# A nanobody on the surface of a DUF1934 protein

Let us begin with the surface that the binder covered. On our target, a DUF1934 domain-containing protein from Clostridium, it was built mostly of beta strands, mixing hydrophobic and polar side chains, along with loops that carried several acidic residues. The binder was a 116-residue nanobody. Every structure and outcome here came from a prediction, and none from an experiment.

The target: MKNNAVIKVASIQNHEEDEKIEVVSIGTFCKEEEVFVATYEESELSGMGDTTTIFKIGKDYFNLIREGEINTVMEFKRGHSTSILYNTPQGGLALQVKTRSLKIDINDLGGTVDLEYDIFVDGKQSINTKLIAIIDVKQN

The starting nanobody: QLQLVESGGGLVQAGGSLRLSCTASGSHYPIGWFRQGPGKEREFVAYINTSRGTTYYADSVKGRFTISRDNAKNTLYLQMNSLKSEDTAVYYCAAIARTYLLHIVWGKGTRVTVSS

This is the structural model for those sequences.
Amino acid sequence: MKNNAVIKVASIQNHEEDEKIEVVSIGTFCKEEEVFVATYEESELSGMGDTTTIFKIGKDYFNLIREGEINTVMEFKRGHSTSILYNTPQGGLALQVKTRSLKIDINDLGGTVDLEYDIFVDGKQSINTKLIAIIDVKQN
Amino acid sequence: QLQLVESGGGLVQAGGSLRLSCTASGSHYPIGWFRQGPGKEREFVAYINTSRGTTYYADSVKGRFTISRDNAKNTLYLQMNSLKSEDTAVYYCAAIARTYLLHIVWGKGTRVTVSS
């Protein structure tokens, strides 16, 4: 059963603490077997078009999935690097994602994902991101 | 909404020079230049690291092209010297949009034609 949830995501890019960006979305949250799934639609103001964002949160991994006008799967696991394809209507870009740190504190009522990662473009570091996702499940 | 406007393209003789500009609205992280030649896929040309300013070039343009950024004008430049017919392409500016999740945006492109 999917529950309504408030999903708050805050990020800091390139260690610019003064320039923190925060977005609050209304979505759904559920547990499927041993994986927590949060889903929300990107707003027009995000600039990401008609895109659905999906968080899949396991015991030791976090997958950030976008489907729609933007299509990508970013897989985060402590100590790992992965290659991704970032697709938009204007073109695609191959990226590498390196997880710097990942801390997960999630249960049936929601919780937090605390993440730091680097994006590499053509094998060269492009941007660092510190991200906190806070999921608050709404009970009836 | 993030907008990228490229300029500086045109027709030039082989061996000549052009300077491309990319001006972006709002706060964002311009990452570089890509190009698409006739009948080819879009390919990497040059980029500049947003935090450290380190520059990187495709082998085909190394030593001939120089990327730079003017943060006060929010503008990315590509100085193209010793142009060859193989450099004929539409040149696109790309940026990582300033938002809470990774979002990459492209300009509309500026055409460069190198004649012999």

Numbering ran sequentially along each chain, with no antibody scheme. At the outset, the nanobody's third binding loop, CDR3, lay against the target's strands, with CDR2 and the framework also making contact. A script chose the replacements, and each step was compared with the reference, meaning the best design up to that point.

## CDR3 against the strands

We started with Thr99Ser, and the predicted interaction with the target benefited. Binder Thr99 had only grazed target Ser11, Gln13, Ile21, Ser46 and Met48, and serine, one methyl group smaller, did the same. Some contacts elsewhere even disappeared, including a salt bridge from binder Arg98 to target Glu16 and a hydrogen bond from the backbone of binder Leu102 to target Tyr86. So the contacts did not explain the gain. This variant became the reference.

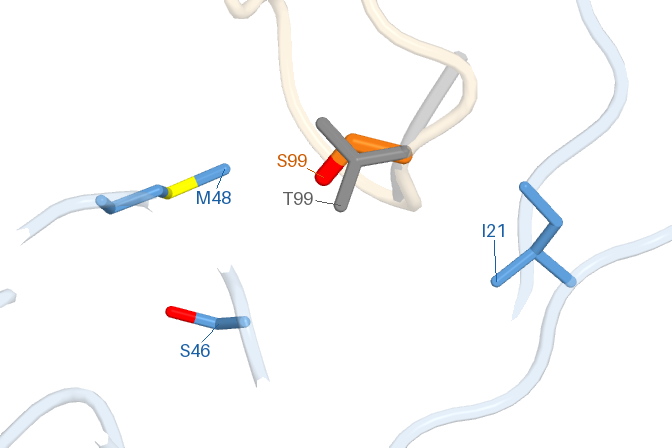
Thr99Ser near target Ile21, Ser46 and Met48, with the old side chain in gray, the new one in orange and target residues in blue. Each close-up shows one of several predicted models, with close polar atoms joined by dashes; the text goes by what most predictions agree on, which may be fewer bonds.

Next came Arg98Lys, which left the modelled stability of the complex about unchanged. The arginine had formed a salt bridge with target Glu19, hydrogen-bonded to its backbone and rested against both Glu19 and Ile21. Lysine reproduced all of that, suggesting that either long, positive side chain suited this acidic loop. The reference kept arginine.

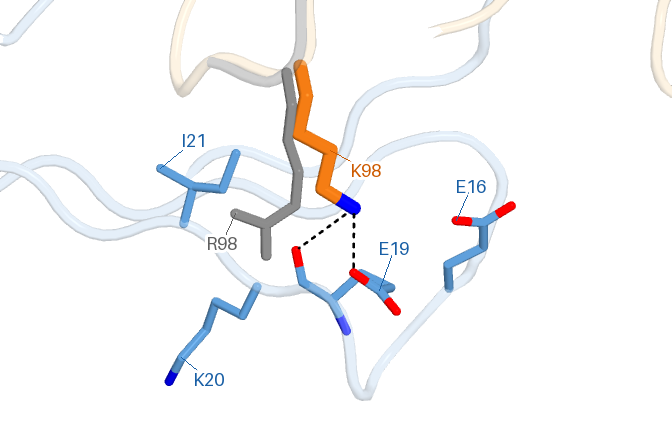
Arg98Lys beside target Glu16, Glu19, Lys20 and Ile21.

With Tyr100Ala, predicted binding moved sharply downward from the reference. Consider what the tyrosine had been doing. It lay among target Val9, Ile21, Val23, Tyr40, Glu42 and Met48, with hydrogen bonds to Tyr40 and Glu42, while its backbone bonded to target Ser11. The alanine variant could not be placed reliably. Presumably a methyl group could neither fill that largely hydrophobic site nor reach its polar partners.

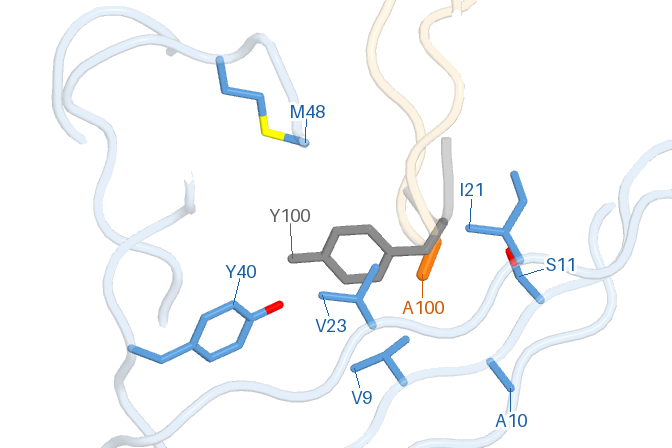
Tyr100Ala among target Val9, Ser11, Ile21, Val23, Tyr40 and Met48.

As long as it carried Ile104Arg, the binder was expected to underperform the reference by a wide margin. The isoleucine had nestled against target Tyr86, Leu93 and Leu95, with a hydrogen bond from its backbone to Tyr86. No dependable structure emerged for the variant complex, but a long, charged side chain was probably a poor match for an aromatic ring and two leucines.

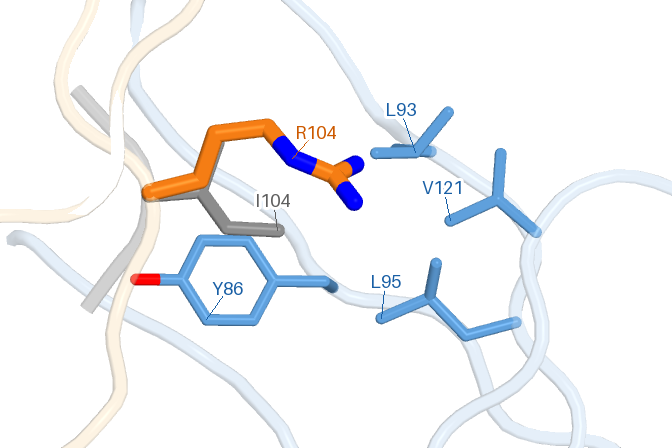
Ile104Arg, with the variant laid onto the earlier design's pose, near target Tyr86, Leu93, Leu95 and Val121.

The computed affinity of the Ser99Met variant came out behind that of the reference. The serine had sat just within reach of target Ile21, Ser46, Met48 and their neighbours. With methionine, the binding arrangement became uncertain. One reading was that this position, despite its light contacts, had room only for something small, such as serine or threonine.

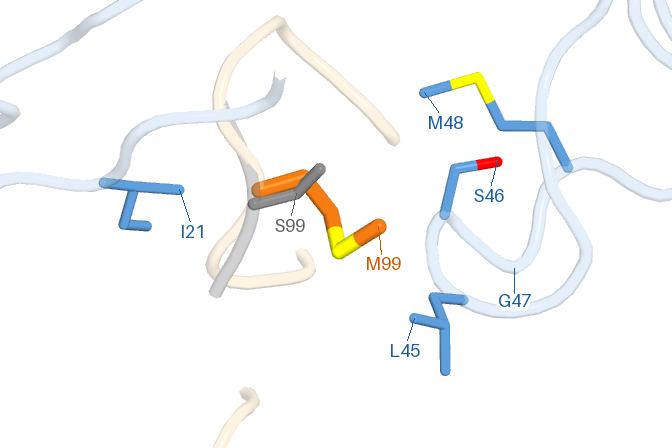
Ser99Met near target Ile21, Leu45, Ser46, Gly47 and Met48.

The following step was Tyr100Asn, and the predicted interaction suffered badly. Asparagine offered hydrogen-bonding groups, but lacked the length and the ring that had let tyrosine reach target Tyr40 and Glu42 while covering Val9, Ile21 and Val23. As with alanine, the variant's position on the target was unresolved. Together, the two replacements suggested that this site needed bulk, and that polarity alone could not stand in for it.

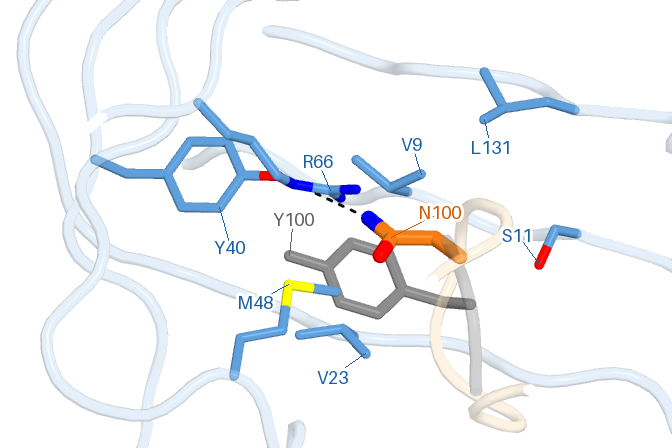
Tyr100Asn among target Val9, Ser11, Val23, Tyr40, Met48, Arg66 and Leu131.

## CDR2

Thr54Ser left the stability of the computed complex essentially where it had been. Neither threonine nor serine made lasting contact with the target from this binder position, so the missing methyl group apparently had little to affect. The replacement was not carried forward.

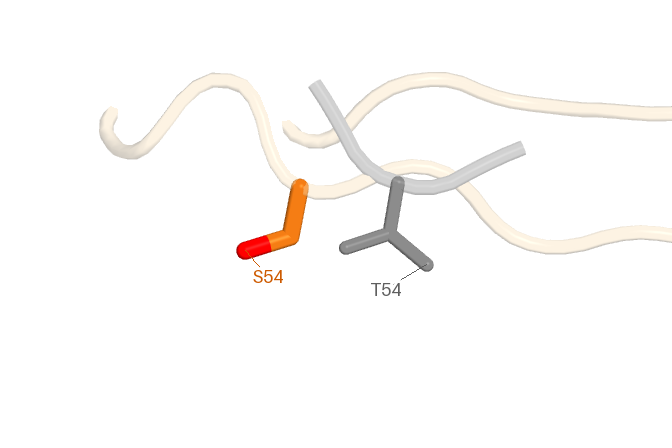
Thr54Ser on the binder, with no target residue close enough to be drawn.

## CDR3 against the target's loops

After His103Asp, modelled binding moved downward relative to the reference. The histidine had leaned on target Gly47 and Met48 and hydrogen-bonded to the Gly47 backbone. The variant gave no trustworthy pose, so we were left with chemistry. Aspartate would normally be unable to donate a hydrogen bond to a backbone carbonyl, and its charge may have been costly beside the methionine.

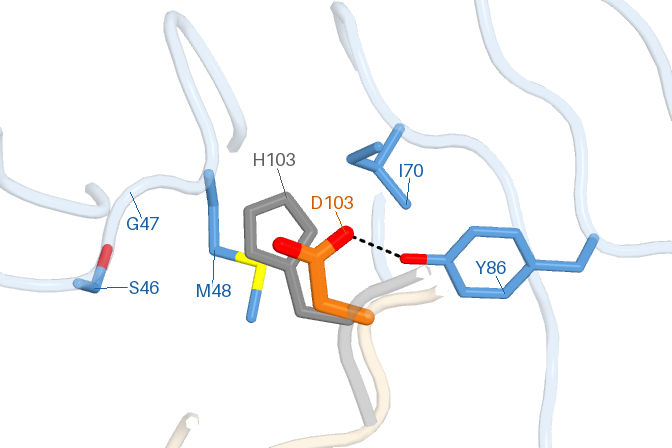
His103Asp near target Ser46, Gly47, Met48, Ile70 and Tyr86.

With Arg98Ile included, the binder was predicted to fall far short of the reference. Isoleucine could supply neither the salt bridge nor the side-chain hydrogen bond that arginine had made with target Glu19, and its own contacts could not be established. Since lysine had been tolerated, the likely requirement was a positive charge on a long, flexible arm.

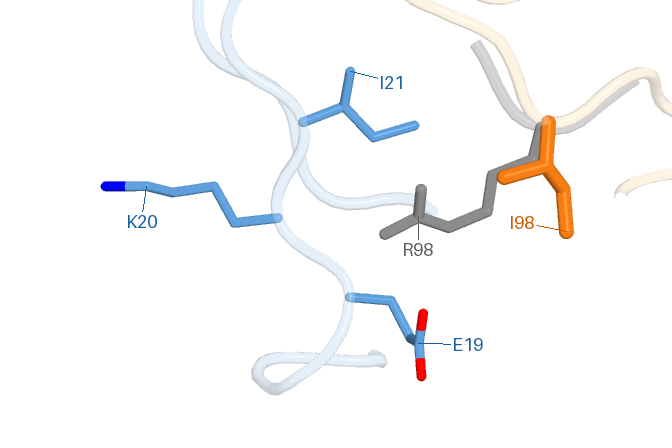
Arg98Ile, with the variant laid onto the earlier design's pose, beside target Glu19, Lys20 and Ile21.

## CDR1

Then came Pro30Leu, whose predicted affinity came out far ahead of the reference. The proline had made no persistent contact, whereas leucine settled against target Ser126. Next door, binder Tyr29 gained both packing and a hydrogen bond with target Gln13, and the backbone of binder Leu102 recovered its bond to target Tyr86.

Removing the proline ring may have freed CDR1 to approach the target, or the larger side chain may have supplied a useful foothold. This one replacement could not separate those ideas. The new reference carried both Thr99Ser and Pro30Leu.

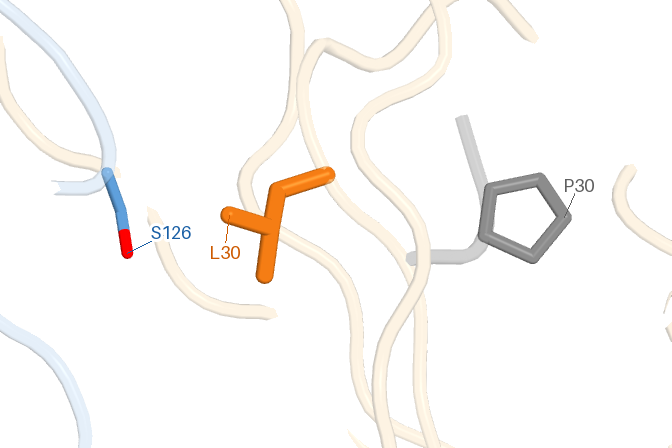
Pro30Leu, with the old binder laid onto the new pose, beside target Ser126.

## Between CDR3 and CDR2

In the His103Asn variant, the modelled interaction was largely unaffected. Asparagine kept the hydrogen bond to the target's Gly47 backbone and the contact with Met48, though it no longer packed against Gly47. Elsewhere, binder Arg98 let go of target Ile21 and the Glu19 backbone. Recall that aspartate, nearly the same shape, had fared worse in the earlier reference. The contrast suggested a preference for an uncharged hydrogen-bond donor. Histidine stayed.

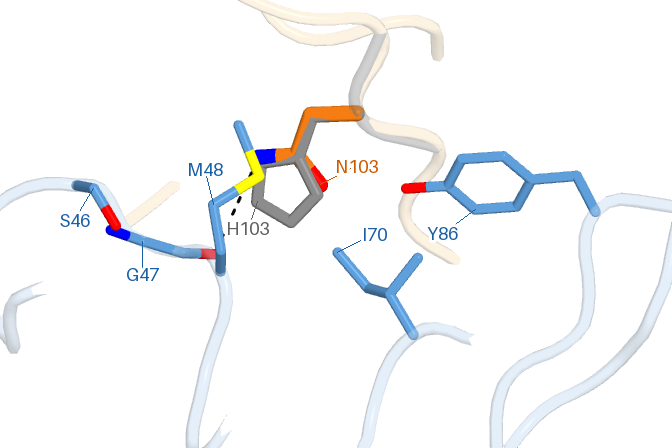
His103Asn near target Ser46, Gly47, Met48, Ile70 and Tyr86.

Asn49Arg left the complex about as stable as before in the prediction. The asparagine had merely brushed target Asn14 and Ser126, while arginine hydrogen-bonded to the Ser126 backbone. In the binder's framework, Phe34 gained contact with target Val121, but Arg42 lost its bond to the backbone of target Gln90. The gains and the loss may have cancelled, and the reference stood.

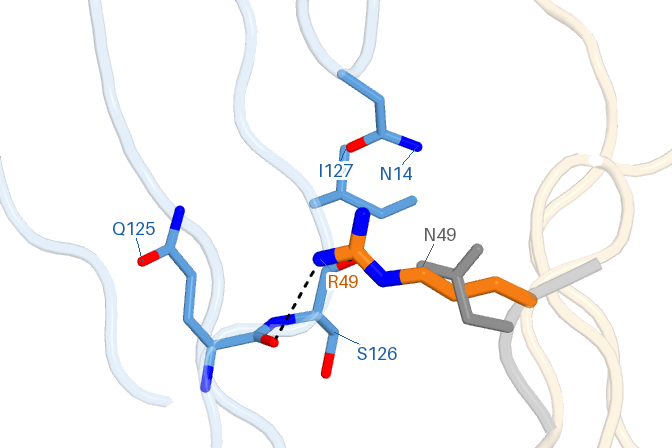
Asn49Arg near target Asn14, Gln125, Ser126 and Ile127.

After Ile104Val, computed binding moved neither up nor down appreciably. In this reference, the isoleucine lay against target Tyr86 and bonded to it through the binder's backbone. Valine did both and also touched target Leu93. Binder Tyr47 gained hydrogen bonds to the backbone of target Val121 and Lys124, while binder Leu102 traded its bond to target Tyr86 for contact with Leu95. Unlike arginine, valine preserved the branched, hydrophobic character that this patch seemed to prefer. The reference retained isoleucine.

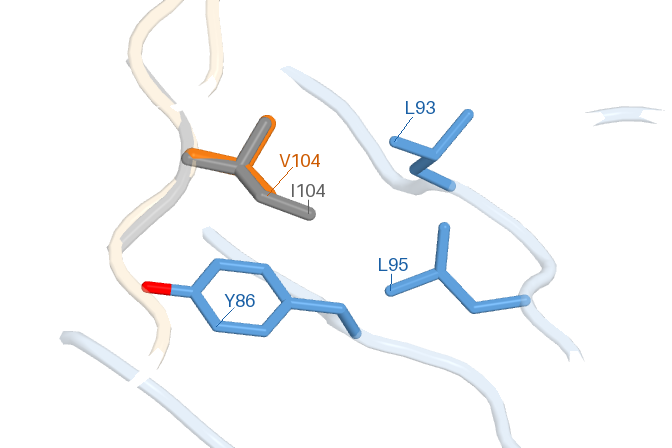
Ile104Val beside target Tyr86, Leu93 and Leu95.

With Ser51Tyr in place, the binder was expected to track the reference closely. Serine had only skimmed target Asn14 and Glu16, and tyrosine pressed against both. Why did more contact bring no clear benefit? Perhaps covering polar loop residues repaid little more than the cost of displacing their water. Serine remained.

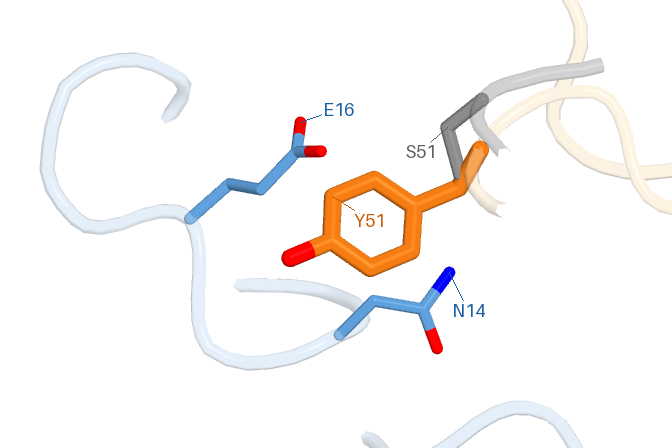
Ser51Tyr beside target Asn14 and Glu16.

## The middle of CDR3

The predicted affinity of the Leu102Pro variant came out far behind the reference. Leucine had rested on target Met74 and Tyr86, with its backbone bonded to target Arg66 and Tyr86. Proline kept Arg66 and Met74 and picked up target Tyr117 and Ile119, but lost both interactions with Tyr86. Binder Arg98 also shifted, gaining a salt bridge to target Glu16 while leaving Ile21 and the Glu19 backbone.

With no amide hydrogen on proline, it was tempting to blame the missing hydrogen bond. Yet other steps had lost that same bond without penalty. The lost packing against Tyr86, or the constraint that proline imposed on the loop, probably contributed.

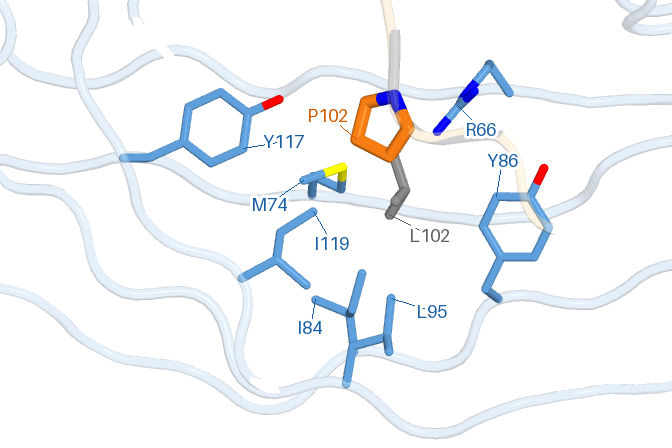
Leu102Pro among target Arg66, Met74, Tyr86, Tyr117 and Ile119.

Ser99Thr restored the starting residue, and the predicted interaction was essentially unaffected. Where serine had made only glancing contacts, threonine bonded through its backbone to target Gln13. Binder Arg98 shifted just as in the proline variant, and binder Leu102 again lost its bond to target Tyr86, here at no evident cost. Serine's earlier advantage was therefore not apparent once binder Leu30 was present, although the reference kept it.

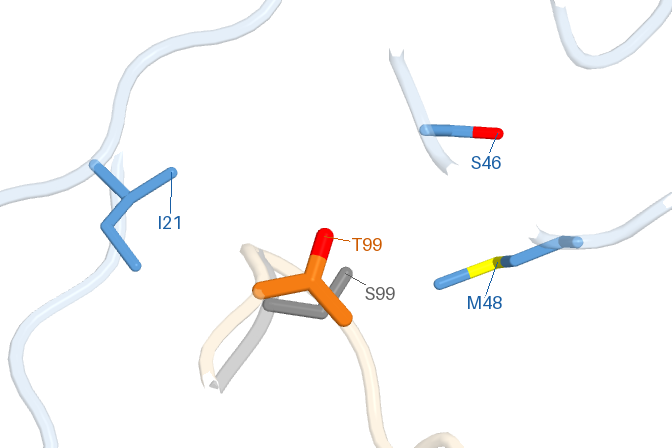
Ser99Thr near target Ile21, Ser46 and Met48.

## The whole interface

The best design carried Pro30Leu and Thr99Ser. It was predicted to bind far better than the starting nanobody, and its interface was modelled with confidence.

Its sequence: QLQLVESGGGLVQAGGSLRLSCTASGSHYLIGWFRQGPGKEREFVAYINTSRGTTYYADSVKGRFTISRDNAKNTLYLQMNSLKSEDTAVYYCAAIARSYLLHIVWGKGTRVTVSS

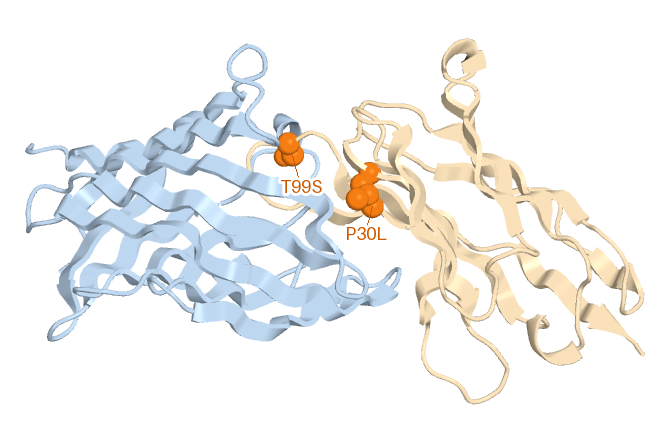
The whole final complex, with the target in pale blue, the binder in pale orange and the side chains from Pro30Leu and Thr99Ser as orange spheres.

So what did this target want from a binder? The predictions favored an interface carried by CDR3. They favored tyrosine at binder position 100, filling a hydrophobic site while bonding to target Tyr40 and Glu42, and leucine at 102, against target Met74 and Tyr86. Binder position 104 suited isoleucine or valine beside that same Tyr86. Position 98 called for arginine or lysine facing target Glu19, position 99 for something small, and position 103 for histidine or asparagine, bonding to the target's Gly47 backbone.

Beyond that loop, the predictions strongly favored leucine over proline at binder position 30, with neighbouring Tyr29 engaging target Gln13. Binder Phe34, Phe44, Tyr47 and Trp106 added aromatic contacts, though their importance went untested, and the replacements tried at 49, 51 and 54 made little difference. The things to avoid in the binder, by these predictions, were a small side chain at 100, proline at 102, arginine at 104, loss of the positive charge at 98, bulk at 99 and a negative charge at 103.